A minibinder for the laminin G-like domain of collagen XIX

A glutamate in a short loop between two strands marks this binding site on the laminin G-like domain of the human collagen alpha-1(XIX) chain. Other glutamates and aspartates surround it, presenting an acidic surface to a 65-residue, three-helix minibinder. All structures and outcomes described here are computational predictions, and none comes from an assay.

Target sequence: NKLEVSGFDLGDSFSLRRAFCESDKTCFKLGSALLIRDTIKIFPKGLPEEYSVAAMFRVRRNAKKERWFLWQVLNQQNIPQISIVVDGGKKVVEFMFQATEGDVLNYIFRNRELRPLFDRQWHKLGISIQSQVISLYMDCNLIARRQTDEKDTVDFHGRTVIATRASDGKPVDIELHQLKIYCSA

Starting binder sequence: ESEYQKIIRMAKAYKRARIGGKPAGEIQRLKDNLVQAIRNELANPDVPAKERSKLQKILARVLAS

Co-folded model of the target and the binder:
Amino acid sequence: NKLEVSGFDLGDSFSLRRAFCESDKTCFKLGSALLIRDTIKIFPKGLPEEYSVAAMFRVRRNAKKERWFLWQVLNQQNIPQISIVVDGGKKVVEFMFQATEGDVLNYIFRNRELRPLFDRQWHKLGISIQSQVISLYMDCNLIARRQTDEKDTVDFHGRTVIATRASDGKPVDIELHQLKIYCSA
Amino acid sequence: ESEYQKIIRMAKAYKRARIGGKPAGEIQRLKDNLVQAIRNELANPDVPAKERSKLQKILARVLAS
């Protein structure tokens, strides 16, 4: 039986340092080095089938139109198992998973309530993942719930990526206050 | 729970055992049971076309693993 954990702080798991980014807020310094780590060192017992993600961040001007991975898990063959993508050019949040039968599942959220995510103000993005459901929260409000095909079991012996630009694999120019994974949806 | 849903659960259990490095005997037993369940269900003419296609893909993945 997997032990329920209150949360995994990915900023801490990636050993990122904190510094003030506003008078009343600290942020993880993303730096210039690649934000990639062995998944087993972050999740030594793996990730449950159902989990949630909580992120609080502010997109800076240079990243406003960029596509970047908030969080991505790759298997041992570097094949994406989980991708949560923020796409500033298209103003969407995109989820990619591997289906149990092996196909790539892709769910794109273009909800009007997501548009402020790119207004360079602080926002909270919440995501609840169940075996056949995705629920998306913007600033503590449920804005979308979508049925999905059955998501495959995730291989935890590969690599995990956070806050990384899709174009070149470098850290995205955002201010990141919180990025946590909880082992309950 | 439909037979399709039982097979999905078995496929995940097999993959978890492989990922977790369980003993080879246990992994082989899970594989054999899964293959048999898939083949039995594929022999059922009433399986919906979408489920049939997914079962065929799961079977191919399992036999290749």

That glutamate is the target's Glu101, and Lys54, Lys57, Ile58 and Arg61 of the binder's third helix rest against it. Lys54 forms a salt bridge with target Asp149, and Lys57 with Asp103. Arg61 also touches target Gly102, hydrogen-bonds to the Thr100 backbone and pairs with Asp152.

On the binder's first helix, Ile8 lies against target Thr100 and Glu150, and Ile19 against Asp155. Binder Lys12 pairs with target Glu49 and Glu150, Lys15 with Asp152, and Arg16 with Glu49. Each step mutates the best design so far and is judged against it.

Step 1. Binder Lys50 changes to Glu and Arg61 to Lys, and the modelled interface deteriorates. Lys61 keeps the bonds to target Thr100 and Asp152 but loses the packing against Glu101 and Gly102, perhaps for want of arginine's flat guanidinium group. Position 50 in the third helix, previously without a steady contact, now puts a negative charge near target Asp149. Either change could be responsible, and neither is kept.

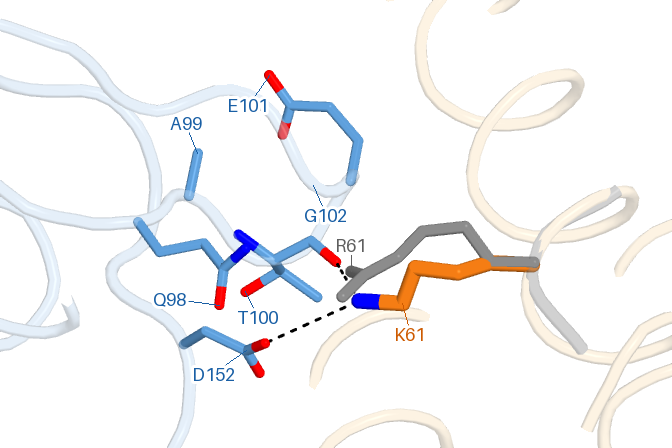
Binder Arg61 to Lys, with the old side chain in gray, the new one in orange and target residues, including Thr100, Glu101 and Asp152, in blue. Here and below, any dashes link polar atoms that lie close in one sampled model; the text follows the consensus of the predictions, so the two can differ.

Step 2. With Gly25 to Ser, Arg61 to Phe and Ser65 to Gln, the modelled interface deteriorates. The variant cannot be placed reliably, so its contacts are unknown. Gly25 in the second helix and the terminal Ser65 have no steady partners to lose. Suspicion therefore falls on Phe61, whose ring can supply neither arginine's hydrogen bond nor its salt bridge.

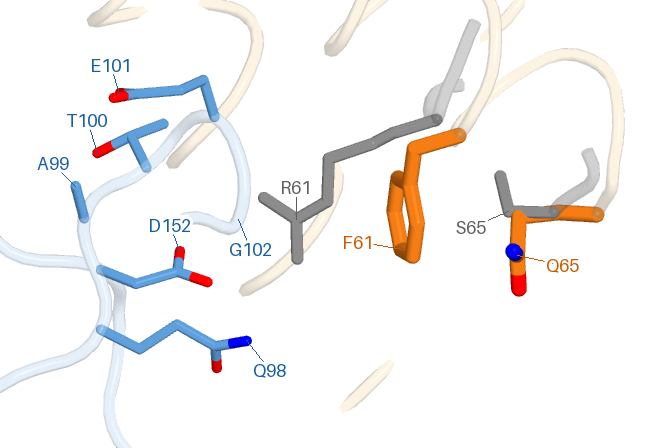
Binder Arg61 to Phe and Ser65 to Gln, shown with target Thr100, Glu101 and Asp152.

Step 3. Mutating Arg9 to Asp, Asn40 to Ala and Arg61 to Val makes the modelled interface deteriorate sharply. No dependable pose emerges. Of the original residues, only Arg61 engages the target, and valine lacks its reach and charge. Asp9, in the first helix, may add to the cost by making the binder less positive near an acidic surface.

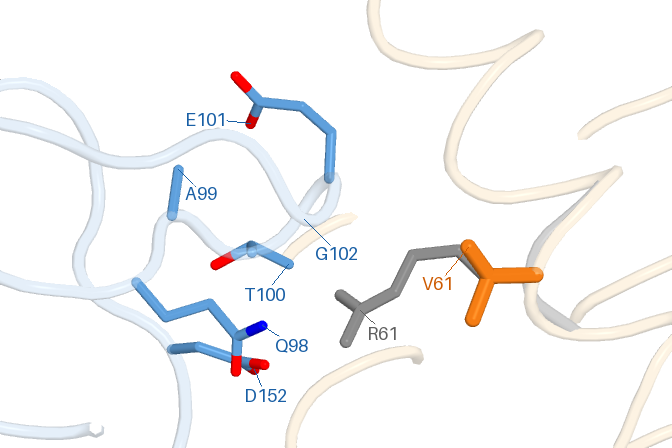
Binder Arg61 to Val, laid onto the earlier design's pose beside target Thr100, Glu101 and Asp152.

Step 4. Tyr4 to Arg accompanies Arg61 to Val, and the modelled interface deteriorates. Placement is again uncertain. Tyr4 in the first helix has no lasting target contact, and an arginine there restores the net charge lost at position 61. The result suggests that overall charge cannot stand in for a well-placed side chain.

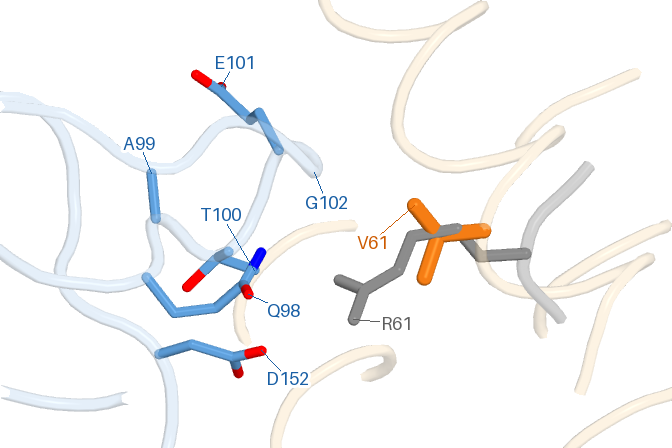
Binder Arg61 to Val, with target Gln98 through Gly102 and Asp152.

Step 5. After Lys54 to Tyr and Arg61 to Ser, the modelled interface deteriorates greatly. The original side chains lie against target Glu101 while pairing with Asp149 and Asp152, respectively. Neutral replacements cannot form those salt bridges, which may be why no convincing pose is found.

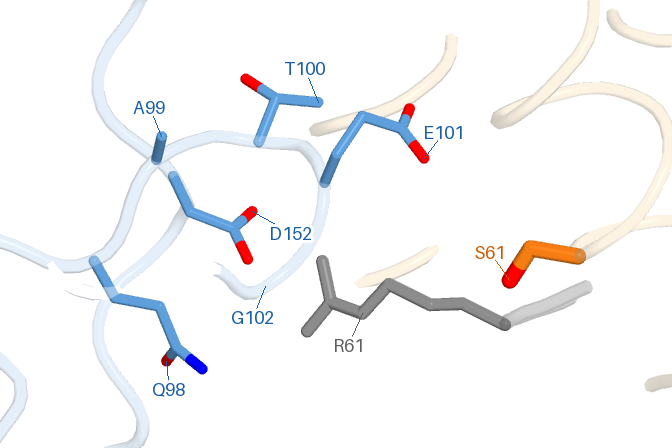
Binder Arg61 to Ser, with target Thr100, Glu101, Gly102 and Asp152.

Step 6. Lys54 goes to Met and Lys57 to Gly, and the modelled interface deteriorates severely. The pose becomes uncertain even with Arg61 present. Methionine resembles lysine in shape but offers no charge to target Asp149, while glycine offers no side chain to Glu101 or Asp103 and may loosen the helix. At least one of these lysines appears important.

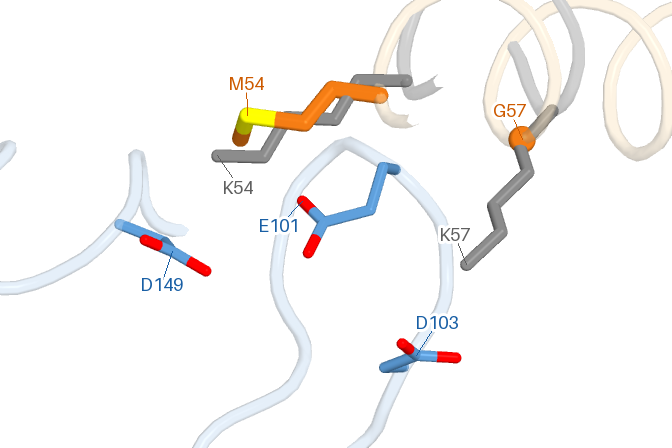
Binder Lys54 to Met and Lys57 to Gly, with target Glu101, Asp103 and Asp149.

Step 7. Under Ile19 to Ser and Arg61 to His, the modelled interface deteriorates sharply. With no trustworthy pose, the causes must be inferred from the old contacts. Serine has less surface to lay against target Asp155, and histidine, short and mostly neutral, is an unlikely partner for Asp152.

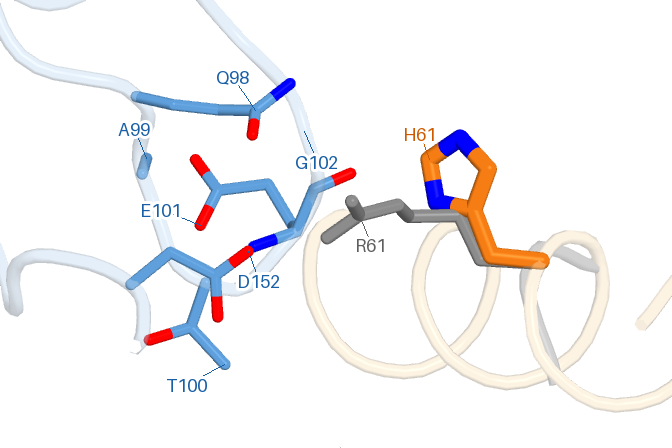
Binder Arg61 to His, superimposed on the earlier design's pose with target Thr100, Glu101 and Asp152.

Step 8. Ile8 to Lys is combined with Arg61 to Tyr, and the modelled interface deteriorates greatly. The binder has no clear placement. Lysine might seem suited to target Glu150, but it replaces a branched hydrophobic side chain that fits against that residue and Thr100. Tyrosine meanwhile gives up the charge that pairs with Asp152. The starting binder remains the best design so far.

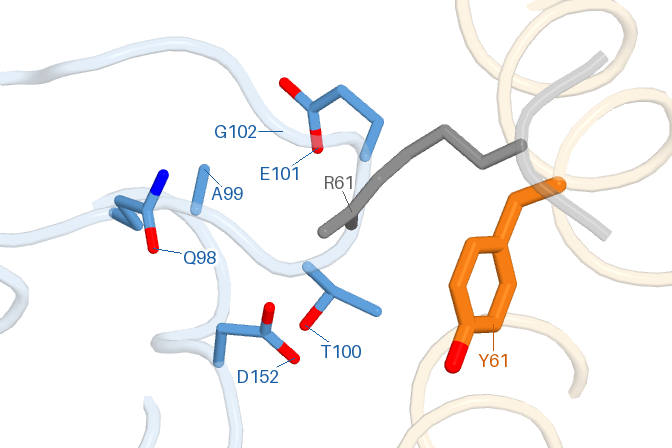
Binder Arg61 to Tyr, with target Thr100, Glu101, Gly102 and Asp152.

Step 9. With Gln5 to Arg and Ser65 to Thr, the modelled interface improves. Gln5 in the first helix has no steady partner, whereas Arg5 just grazes target Gln132. Position 65 stays unengaged. So light a touch explains little, although extra positive charge near the acidic site may help. Both mutations are carried forward.

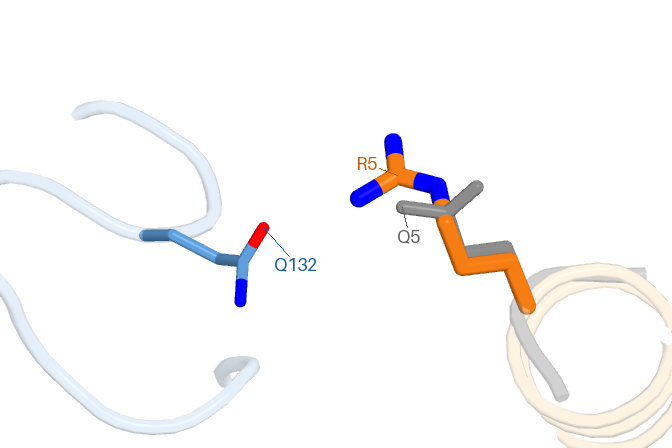
Binder Gln5 to Arg, with target Gln132.

Step 10. Ala37 changes to Thr in the second helix and Lys50 to Glu in the third, and the modelled interface improves. Neither position holds a target contact before or after, so the contacts do not explain the gain. Both mutations are kept. Glu50 is evidently tolerated here, which hints that Lys61 is the costlier change in step 1, though the backgrounds differ.

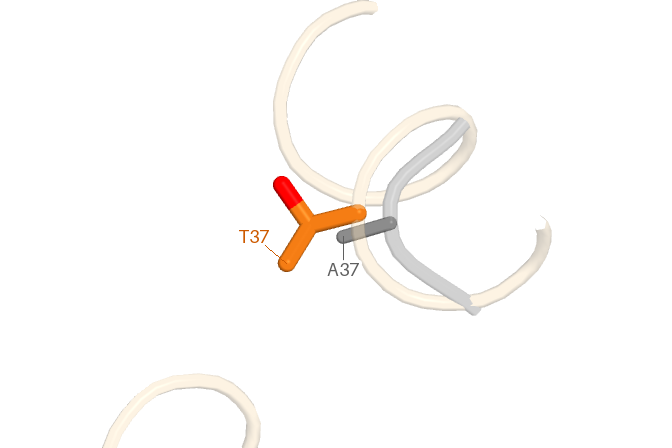
Binder Ala37 to Thr, with no target residue near enough to be drawn.

Step 11. Following Ser2 to Thr, Ile19 to Leu and Ala43 to Gln, the modelled interface improves. By now Ile19 touches target Asp155 and Phe156 and makes a backbone hydrogen bond to His157. Leucine preserves these contacts and also rests against His157, perhaps because it branches farther from the backbone. Positions 2 and 43 stay out of steady contact, making Leu19 the likely but unproven contributor. All three mutations are retained.

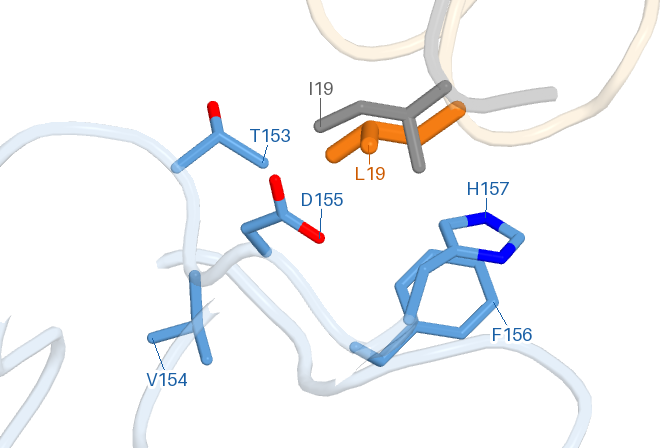
Binder Ile19 to Leu, with target Asp155, Phe156 and His157.

Step 12. Mutating Arg5 to Met, Leu19 to His and Lys54 to Tyr makes the modelled interface deteriorate severely. In the best design so far, Arg5 now hydrogen-bonds to target Gln132 and pairs with Glu150, and methionine can do neither. Tyr54 removes the charge facing Asp149, and His19 puts a polar ring in leucine's place. The variant has no reliable pose, and these possible costs cannot be separated.

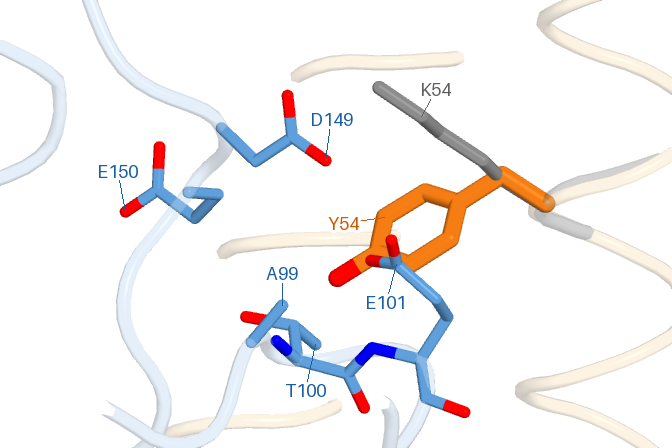
Binder Lys54 to Tyr, laid onto the earlier design's pose with target Glu101, Asp149 and Glu150.

Step 13. Ile8 to Tyr comes with Arg61 to His, and the modelled interface deteriorates greatly. Tyr8 keeps isoleucine's partners and adds packing and a hydrogen bond with target Glu101. His61 still lies against Glu101 and Gly102 but loses the bonds to Thr100 and Asp152. Elsewhere, binder Arg5 loses its salt bridge to Glu150, and Ile58 loses a contact it has acquired with Thr100. These losses apparently outweigh anything tyrosine adds.

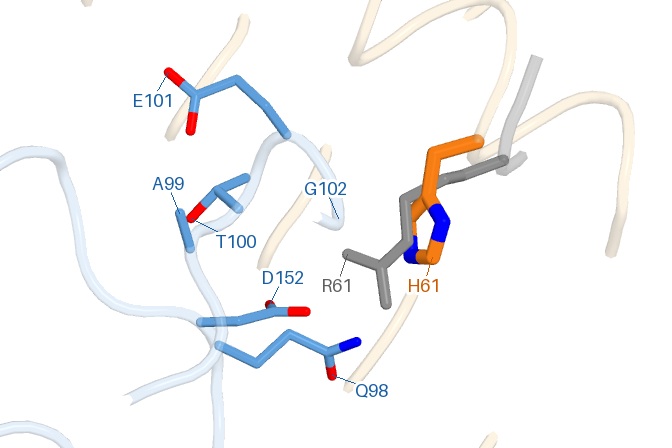
Binder Arg61 to His, with target Thr100, Glu101, Gly102 and Asp152.

Step 14. Arg5 reverts to Gln and Leu19 to Ile, and the modelled interface deteriorates. Gln5 lets go of target Gln132 and Glu150, while Ile19 keeps the backbone hydrogen bond to His157 but not the packing against it. This supports the value of Arg5 and Leu19 together without showing each one's share.

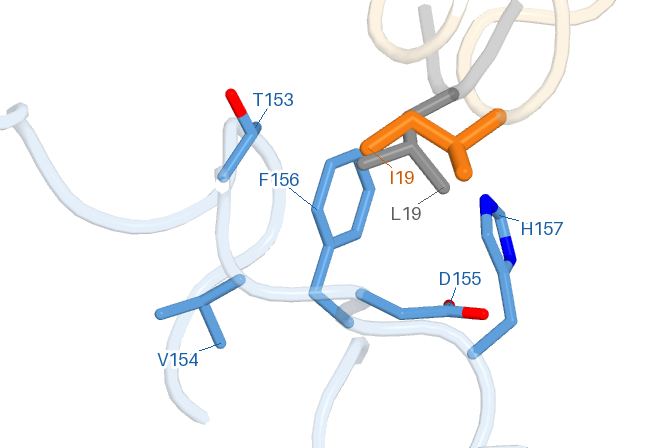
Binder Leu19 to Ile, with target Thr153 through His157.

Step 15. With Lys54 to Tyr and Arg61 to His, the modelled interface deteriorates sharply. No secure placement is found. As in step 5, the probable cause is the removal of the positive partners of target Asp149 and Asp152, a role these rings are poorly suited to fill.

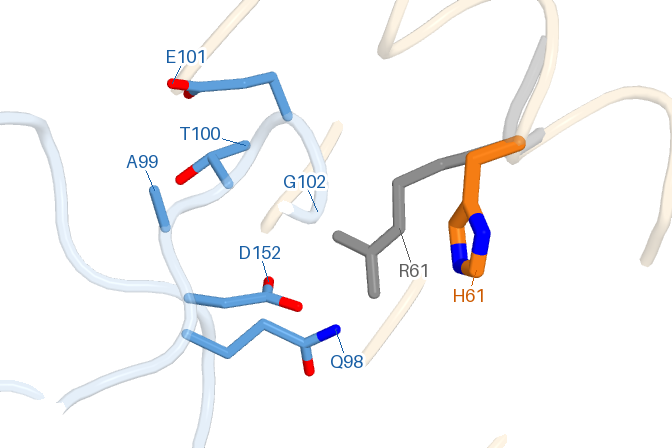
Binder Arg61 to His, overlaid on the earlier design's pose with target Thr100, Glu101 and Asp152.

The best design overall comes from step 11 and carries Ser2 to Thr, Gln5 to Arg, Ile19 to Leu, Ala37 to Thr, Ala43 to Gln, Lys50 to Glu and Ser65 to Thr. Its interface is predicted with confidence and is greatly improved over the start.

Final binder sequence: ETEYRKIIRMAKAYKRARLGGKPAGEIQRLKDNLVQTIRNELQNPDVPAEERSKLQKILARVLAT

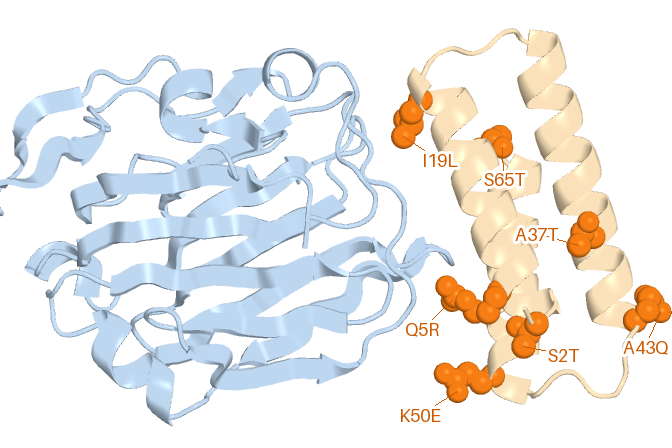
The whole final complex, with the target in pale blue, the binder in pale orange and side chains that differ from the start as orange spheres.

Against this target, the predictions favor long, positive side chains placed opposite particular carboxylates. On the binder's third helix, that means Arg61, which combines a salt bridge to target Asp152 with hydrogen bonding and packing along Thr100 to Gly102, supported by Lys54 and Lys57 facing Asp149 and Asp103. On the first helix, they favor Arg5 near target Gln132 and Glu150, together with the hydrophobic Leu19 against Asp155 to His157. Binder Ile8 and Ile58 supply aliphatic packing around target Thr100, and Lys12, Lys15 and Arg16 add salt bridges, although the evidence for Ile58 and those three basic residues comes from contacts alone.

The predictions disfavor replacing Arg61, even with lysine, neutralizing the third helix's interface lysines, or putting polar side chains at positions 8 and 19. Because every step changes several residues, each of these preferences is an inference from combined mutations.